A tryptophan set in a loop, with acidic residues on either side, is the landmark of the site considered here on a DUF4240 domain-containing protein from Nonomuraea. The site also includes a pair of glycines and several aromatic residues on helices.

The target sequence is: MDIDAFWDLIERSAHESETKQERLRWLHERLVTRPAEEIADFASWMQEARLKADTNLVWGAAYELDLVGGLDSVWYFQMWLVGLGRQTFERVTSDPDSLAEVPAVQHYLYLQSNRIPRTDEDWPEFEELDYVAGKAWIRVTGKDWDALADILQARGYVLNGLPSPTDEDWDPDDPEESARRFPRCTSYMRQLYGRA

The starting design, an 86-residue minibinder, is: DRLADRPRLLRDYLGADPESDDPDELRRALLAMLAPGLTPEELDEVGDELEEFVAAAAAAKDDPRARRRVFDDFRRFYRRVRRERR

Co-folded model of the target and the binder:
Amino acid sequence: MDIDAFWDLIERSAHESETKQERLRWLHERLVTRPAEEIADFASWMQEARLKADTNLVWGAAYELDLVGGLDSVWYFQMWLVGLGRQTFERVTSDPDSLAEVPAVQHYLYLQSNRIPRTDEDWPEFEELDYVAGKAWIRVTGKDWDALADILQARGYVLNGLPSPTDEDWDPDDPEESARRFPRCTSYMRQLYGRA
Amino acid sequence: DRLADRPRLLRDYLGADPESDDPDELRRALLAMLAPGLTPEELDEVGDELEEFVAAAAAAKDDPRARRRVFDDFRRFYRRVRRERR
Repeated sequence: MDIDAFWDLIERSAHESETKQERLRWLHERLVTRPAEEIADFASWMQEARLKADTNLVWGAAYELDLVGGLDSVWYFQMWLVGLGRQTFERVTSDPDSLAEVPAVQHYLYLQSNRIPRTDEDWPEFEELDYVAGKAWIRVTGKDWDALADILQARGYVLNGLPSPTDEDWDPDDPEESARRFPRCTSYMRQLYGRA
Repeated sequence: DRLADRPRLLRDYLGADPESDDPDELRRALLAMLAPGLTPEELDEVGDELEEFVAAAAAAKDDPRARRRVFDDFRRFYRRVRRERR
């Protein structure tokens, strides 16, 4: 399974499903019909994508937009970003300030700022997307999670790796640093909360 | 401790979720997160919102996802308060 096939499955799961849970079921059903090596390839592409999002710049943009809270939120947000599809994912990972222009982000912030109840579908979280390949692989092979983890480790990945960015960091509450790195995010939040 | 292995930005500004289900312990934990950035007068001004987060976290004690979301909303509230008062 190549990178184009990986993203095709991600994007088709969104088009063929109404909820995150339906997407996970849809992906599981497609993956369990494939050879075990192709499922391991899907798991490898998933970790490759998550690592591209695993930067202080992406985390900092999400922080500016109030999209993340604790550590687990950062991981679930990274998976949610993968779930938005290739075009949005590549735009945000190459230009993190563009996160302010993502329609799903703007929708979440509209609900939050107006105190409108948020459903599971609205939250910028998709933790279980990181588990779908492993569950399918175990179903097909009858082996355990550690066996898949060993395969991914031999390929240079950590299965279900936690956020551990290594790029330059800064004080995210320093307004000069925020405005310099994320002018679109800071401008959007000022507009949204009525600040000049 | 997963926080001990993370970059400063993640460790220093997101913090770990409080683990207690006791409202008094939750209040102290959340207040400790606010206090370094606020004067006593400013802490008094946010007291009603703080109590809403304490009550929501206590009510979510049996739902780990809902409880995490309460603490995430508290961090969003905390950031807005700090940025407003500088």

The binder meets the target with its first helix, which supplies mainly leucines and a tyrosine, and its arginine-rich fourth helix. Nothing here is measured in a laboratory: structures and outcomes alike are computed. Each variant is made from, and compared with, the best design so far, called the working design.

In terms of predicted binding, R69S/R86P is a large step backward from the starting design. Binder R69, on helix 4, forms salt bridges with target D120 and E125 and rests against the loop tryptophan, W123, whereas the binder's terminal R86 only grazes target D173 and P175. The variant cannot be placed reliably on the target. Losing R69 is the likelier cause, although the two mutations are not separated.

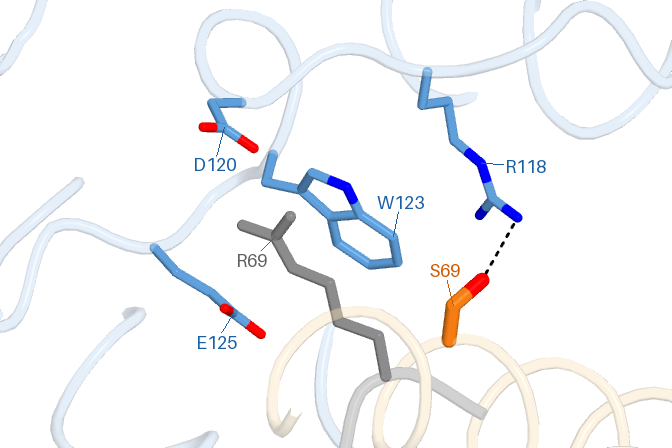
R69S, with the old side chain in gray, the new one in orange, and target R118, D120, W123 and E125 in blue. Each close-up shows one of several predicted models, with close polar atoms joined by dashes; only those that persist from model to model count as bonds in the text.

The computed verdict on Y13F is essentially unchanged binding. The helix 1 tyrosine hydrogen-bonds to target D171 and touches P172; phenylalanine, lacking the hydroxyl, lies against target Y63 instead. One contact may offset the others, and Y13 stays.

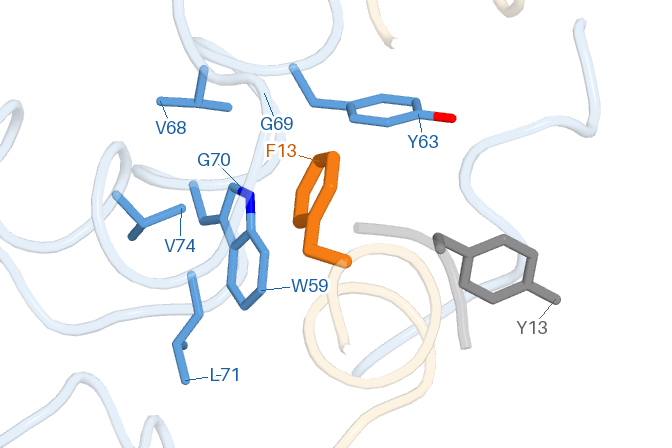
Y13F near target W59, Y63 and G69, with the old binder laid onto the new pose.

As a result of L9W, predicted affinity is neither gained nor lost. The larger side chain on helix 1 keeps leucine's contacts with target W59 and P172 but loses N56, while binder Y13 gains target Y63. The extra bulk seems to bring no net benefit and is not kept.

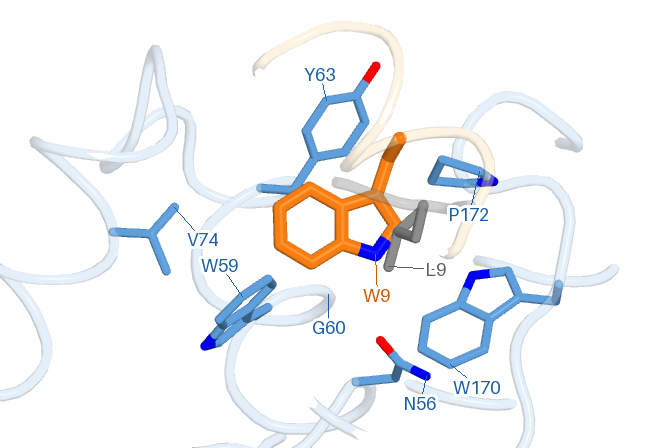
L9W with target N56, W59, Y63, W170 and P172.

L14G is expected to leave the binder holding the target far less tightly. This helix 1 leucine nestles against target W59, Y63, G69 and G70, and without it no dependable complex emerges. Glycine removes the nonpolar side chain and may also loosen the helix.

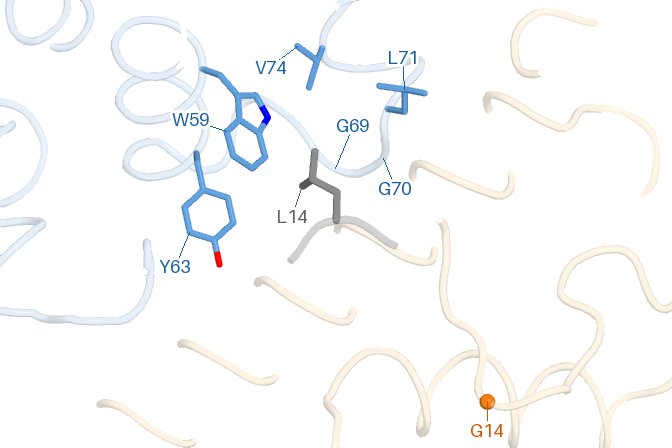
L14G laid onto the earlier pose, near target W59, Y63, G69 and G70.

For modelled binding, R75Q is a step backward from the working design. The helix 4 arginine lies across target G69 and G70, but glutamine reaches only G69. The binder shifts, its L10 leaves target W59, and its D72 loses both glycines. A long side chain here may steady the binder over the exposed backbone.

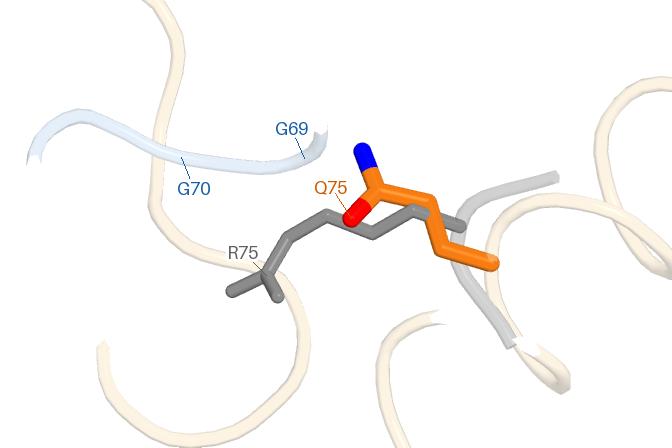
R75Q beside target G69 and G70.

The predicted verdict on R79N is reduced binding. One turn further along helix 4, R79 touches target Y63, pairs with D66 and hydrogen-bonds to the V68 backbone. Asparagine retains only Y63 and the binder moves, presumably because a short, neutral amide supplies neither the reach nor the charge.

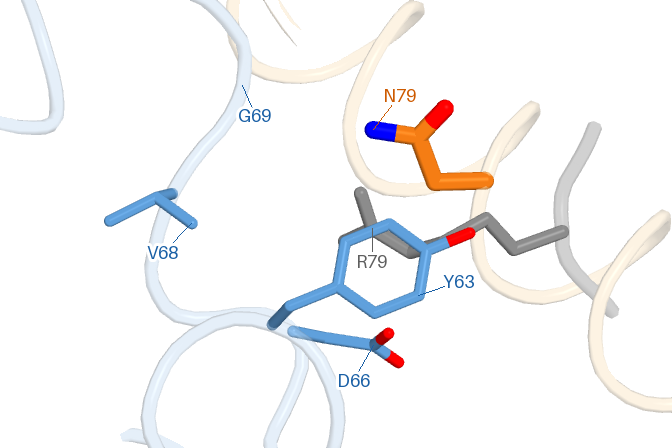
R79N with target Y63, D66, V68 and G69.

With L14K, computed affinity toward the target is lost to a clear degree. Lysine makes no lasting contact where leucine meets target W59, Y63 and the glycines. Although the site is acidic overall, this patch appears to prefer a nonpolar partner.

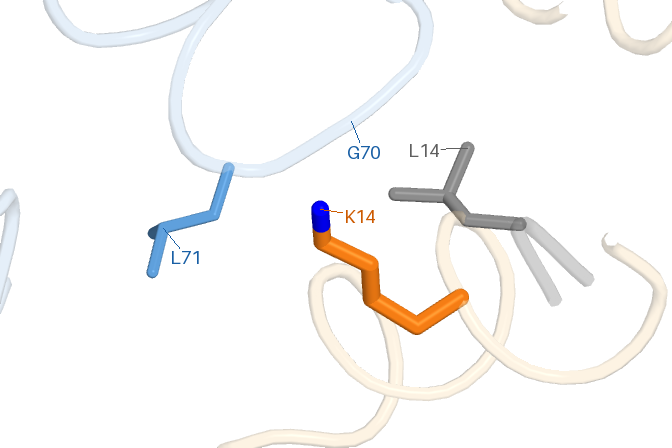
L14K near target G70 and L71, with the old binder laid onto the new pose.

R69F probably leaves the binder attached less tightly, according to the prediction. No trustworthy arrangement replaces the arginine's contacts with target D120, E125 and W123. An aromatic ring could in principle lie against tryptophan, but it cannot form the two salt bridges.

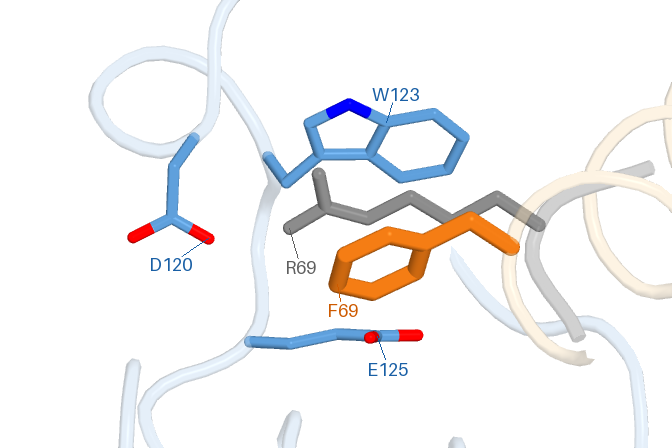
R69F with target D120, W123 and E125.

In terms of expected binding, R8Q/R69L is a major setback, with no reliable placement on the target. Binder R8, on helix 1, makes a backbone hydrogen bond to target D169, which glutamine could in principle preserve. Leucine at binder position 69 offers no charge to target D120 and E125, making it the stronger suspect, though its effect is not isolated.

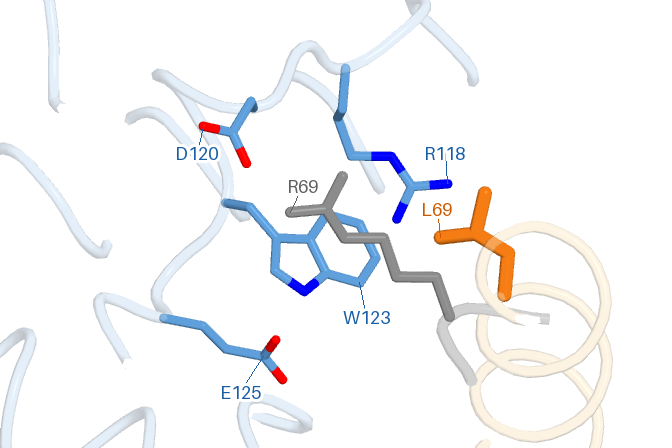
R69L with target R118, D120, W123 and E125.

The modelled verdict on R82A is weaker binding. This arginine, late in helix 4, only brushes target D173, and alanine makes no persistent contact. So small a change in contacts does not explain the result.

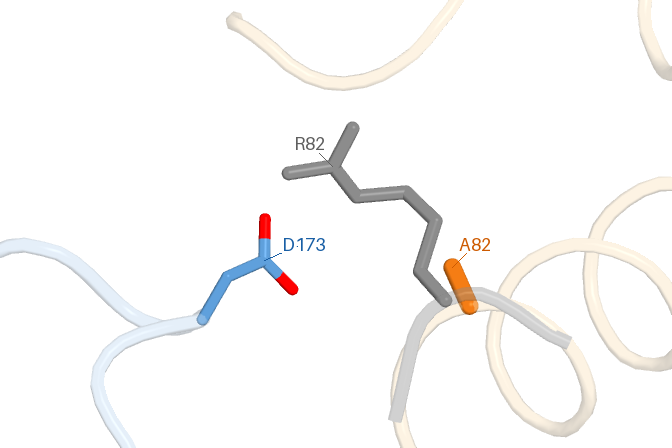
R82A beside target D173.

As a result of L14R, predicted affinity falls. Like lysine, arginine fails to take over leucine's place against target W59, Y63 and the glycines. A new contact between binder Y13 and target G69 evidently does not compensate, and the starting sequence remains the working design.

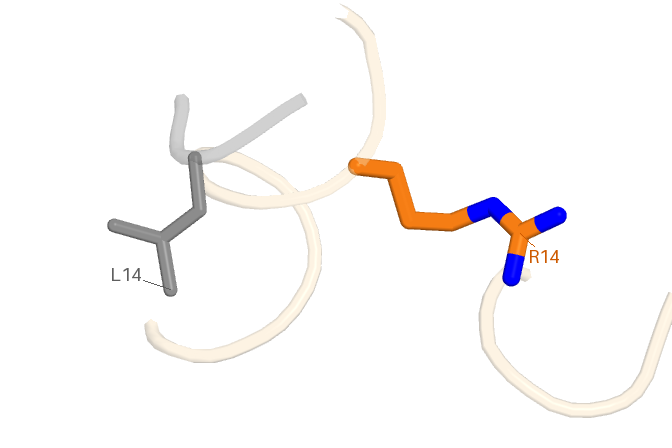
L14R, with the old binder laid onto the new pose and no target residue close enough to draw.

R76I is predicted to leave the binder gripping the target more tightly. The helix 4 arginine touches target D66 and hydrogen-bonds to Q112 and the backbones of D66 and L67, but it also sits near the target's positive R118. Isoleucine keeps only the packing against D66. Relief of charge repulsion plausibly outweighs the lost hydrogen bonds, and this variant becomes the working design.

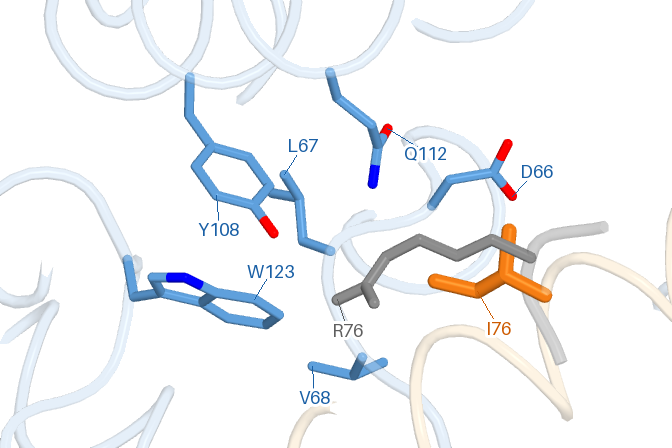
R76I with target D66, L67, V68, Y108, Q112 and W123.

In computed binding, L14M/R69M falls far behind the new working design. There, binder L14 now rests on target L71, while binder R69 still engages D120, E125 and W123. With both methionines, no convincing complex forms. Methionine is long and flexible but uncharged, so lost salt bridges may again matter, although the mutation at position 14 could contribute.

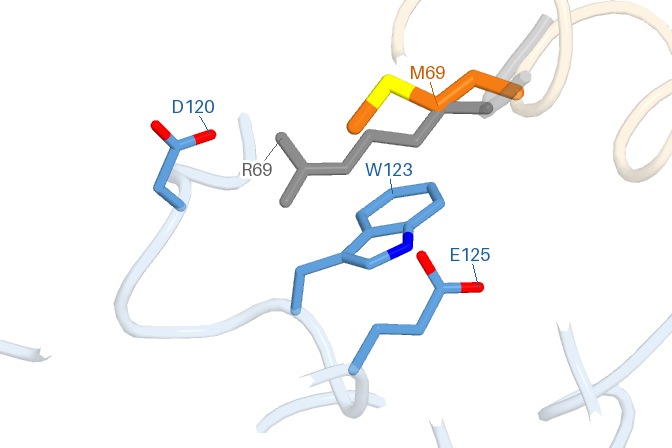
R69M with target D120, W123 and E125.

The predicted verdict on R69V is greatly reduced binding, and the binder's position is again uncertain. Short, branched valine cannot reproduce arginine's links to target D120 and E125, and it suits a helix poorly. Together with R69F, this single mutation indicates that R69 matters in its own right.

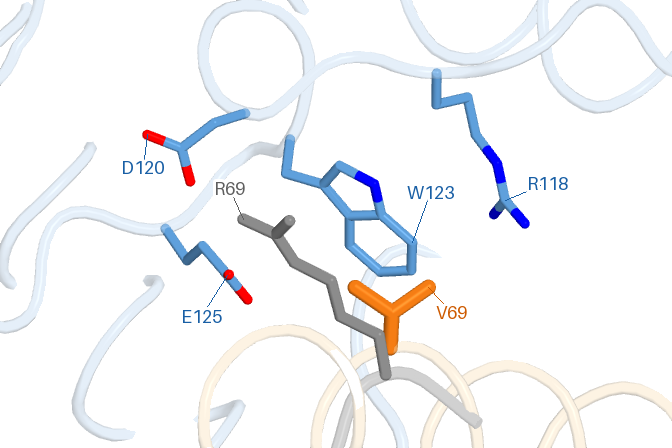
R69V laid onto the earlier pose, near target R118, D120, W123 and E125.

Through D73N/R75E, much of the modelled affinity is lost. On helix 4, N73 merely skims target R118 and W123 where aspartate forms a salt bridge with R118, while E75 still touches target G69. The binder shifts: its L3 meets target W59, Y63 and W170, its L10 leaves W59, and its D72 loses a hydrogen bond to target S73. Either the broken ion pair or a new negative charge near an acidic surface could be responsible.

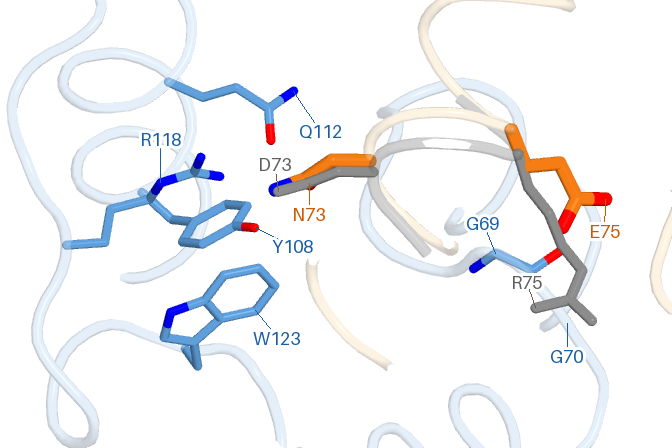
D73N/R75E with target G69, G70, R118 and W123.

A4S/P7R is expected to leave the binder bound more tightly. Neither helix 1 position holds a steady contact before or after; elsewhere, binder I76 gains target G69, and binder R83 loses a salt bridge with target D173. These contacts do not readily explain the gain. Replacing proline may regularize the helix, or the added positive charge may suit the acidic target, but neither mutation can be credited alone. Both are carried forward.

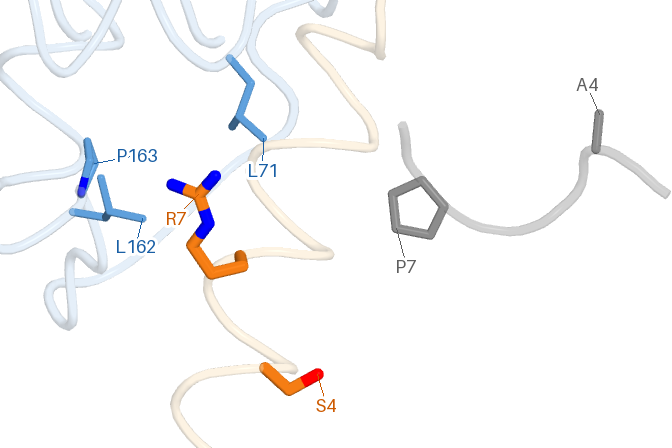
A4S/P7R near target L71, L162 and P163, with the old binder laid onto the new pose.

In terms of predicted binding, D5G is a step backward from the working design. Neither residue has a stable contact with the target, yet the binder moves, and its L9, L10 and Y13 lose target D169, W59 and P172, respectively. Glycine may make the start of helix 1 too flexible to present these side chains, and D5 is retained.

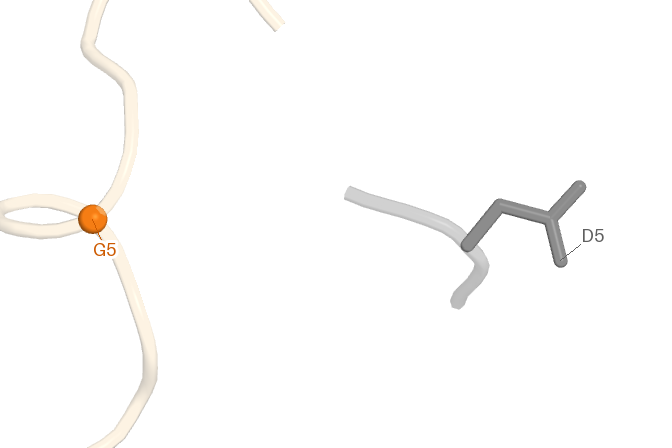
D5G, with the old binder laid onto the new pose and no target residue near enough to show.

The best design overall carries A4S/P7R/R76I. It is predicted to bind far better than the starting design, and its interface is modelled with confidence.

Its sequence is: DRLSDRRRLLRDYLGADPESDDPDELRRALLAMLAPGLTPEELDEVGDELEEFVAAAAAAKDDPRARRRVFDDFRIFYRRVRRERR

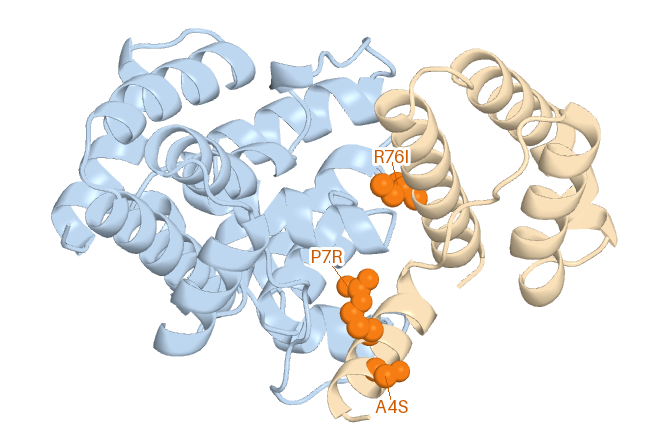
The final complex, with the target in pale blue, the binder in pale orange and the side chains changed by A4S/P7R/R76I as orange spheres.

The predictions favor a binder whose fourth helix brings long, positive side chains to the target's acidic loops. Foremost is binder R69, which spans target D120 and E125 beside W123, followed by binder R79 at target Y63 and V68, and binder R75 over the glycines. Binder R82 is also worth keeping, as is perhaps D73 opposite target R118. Binder R65, R68, R80 and R83 add salt bridges whose importance is untested. Positive charge is not favored everywhere: at binder position 76, near target R118, nonpolar isoleucine fares better than arginine.

On helix 1, the predictions favor leucine at position 14, tolerate tryptophan at 9 and phenylalanine at 13, and prefer S4 with R7 as a pair. They weigh against neutral replacements for R69, shorter amides at binder positions 75 and 79, positive charge at 14, and glycine at either 5 or 14.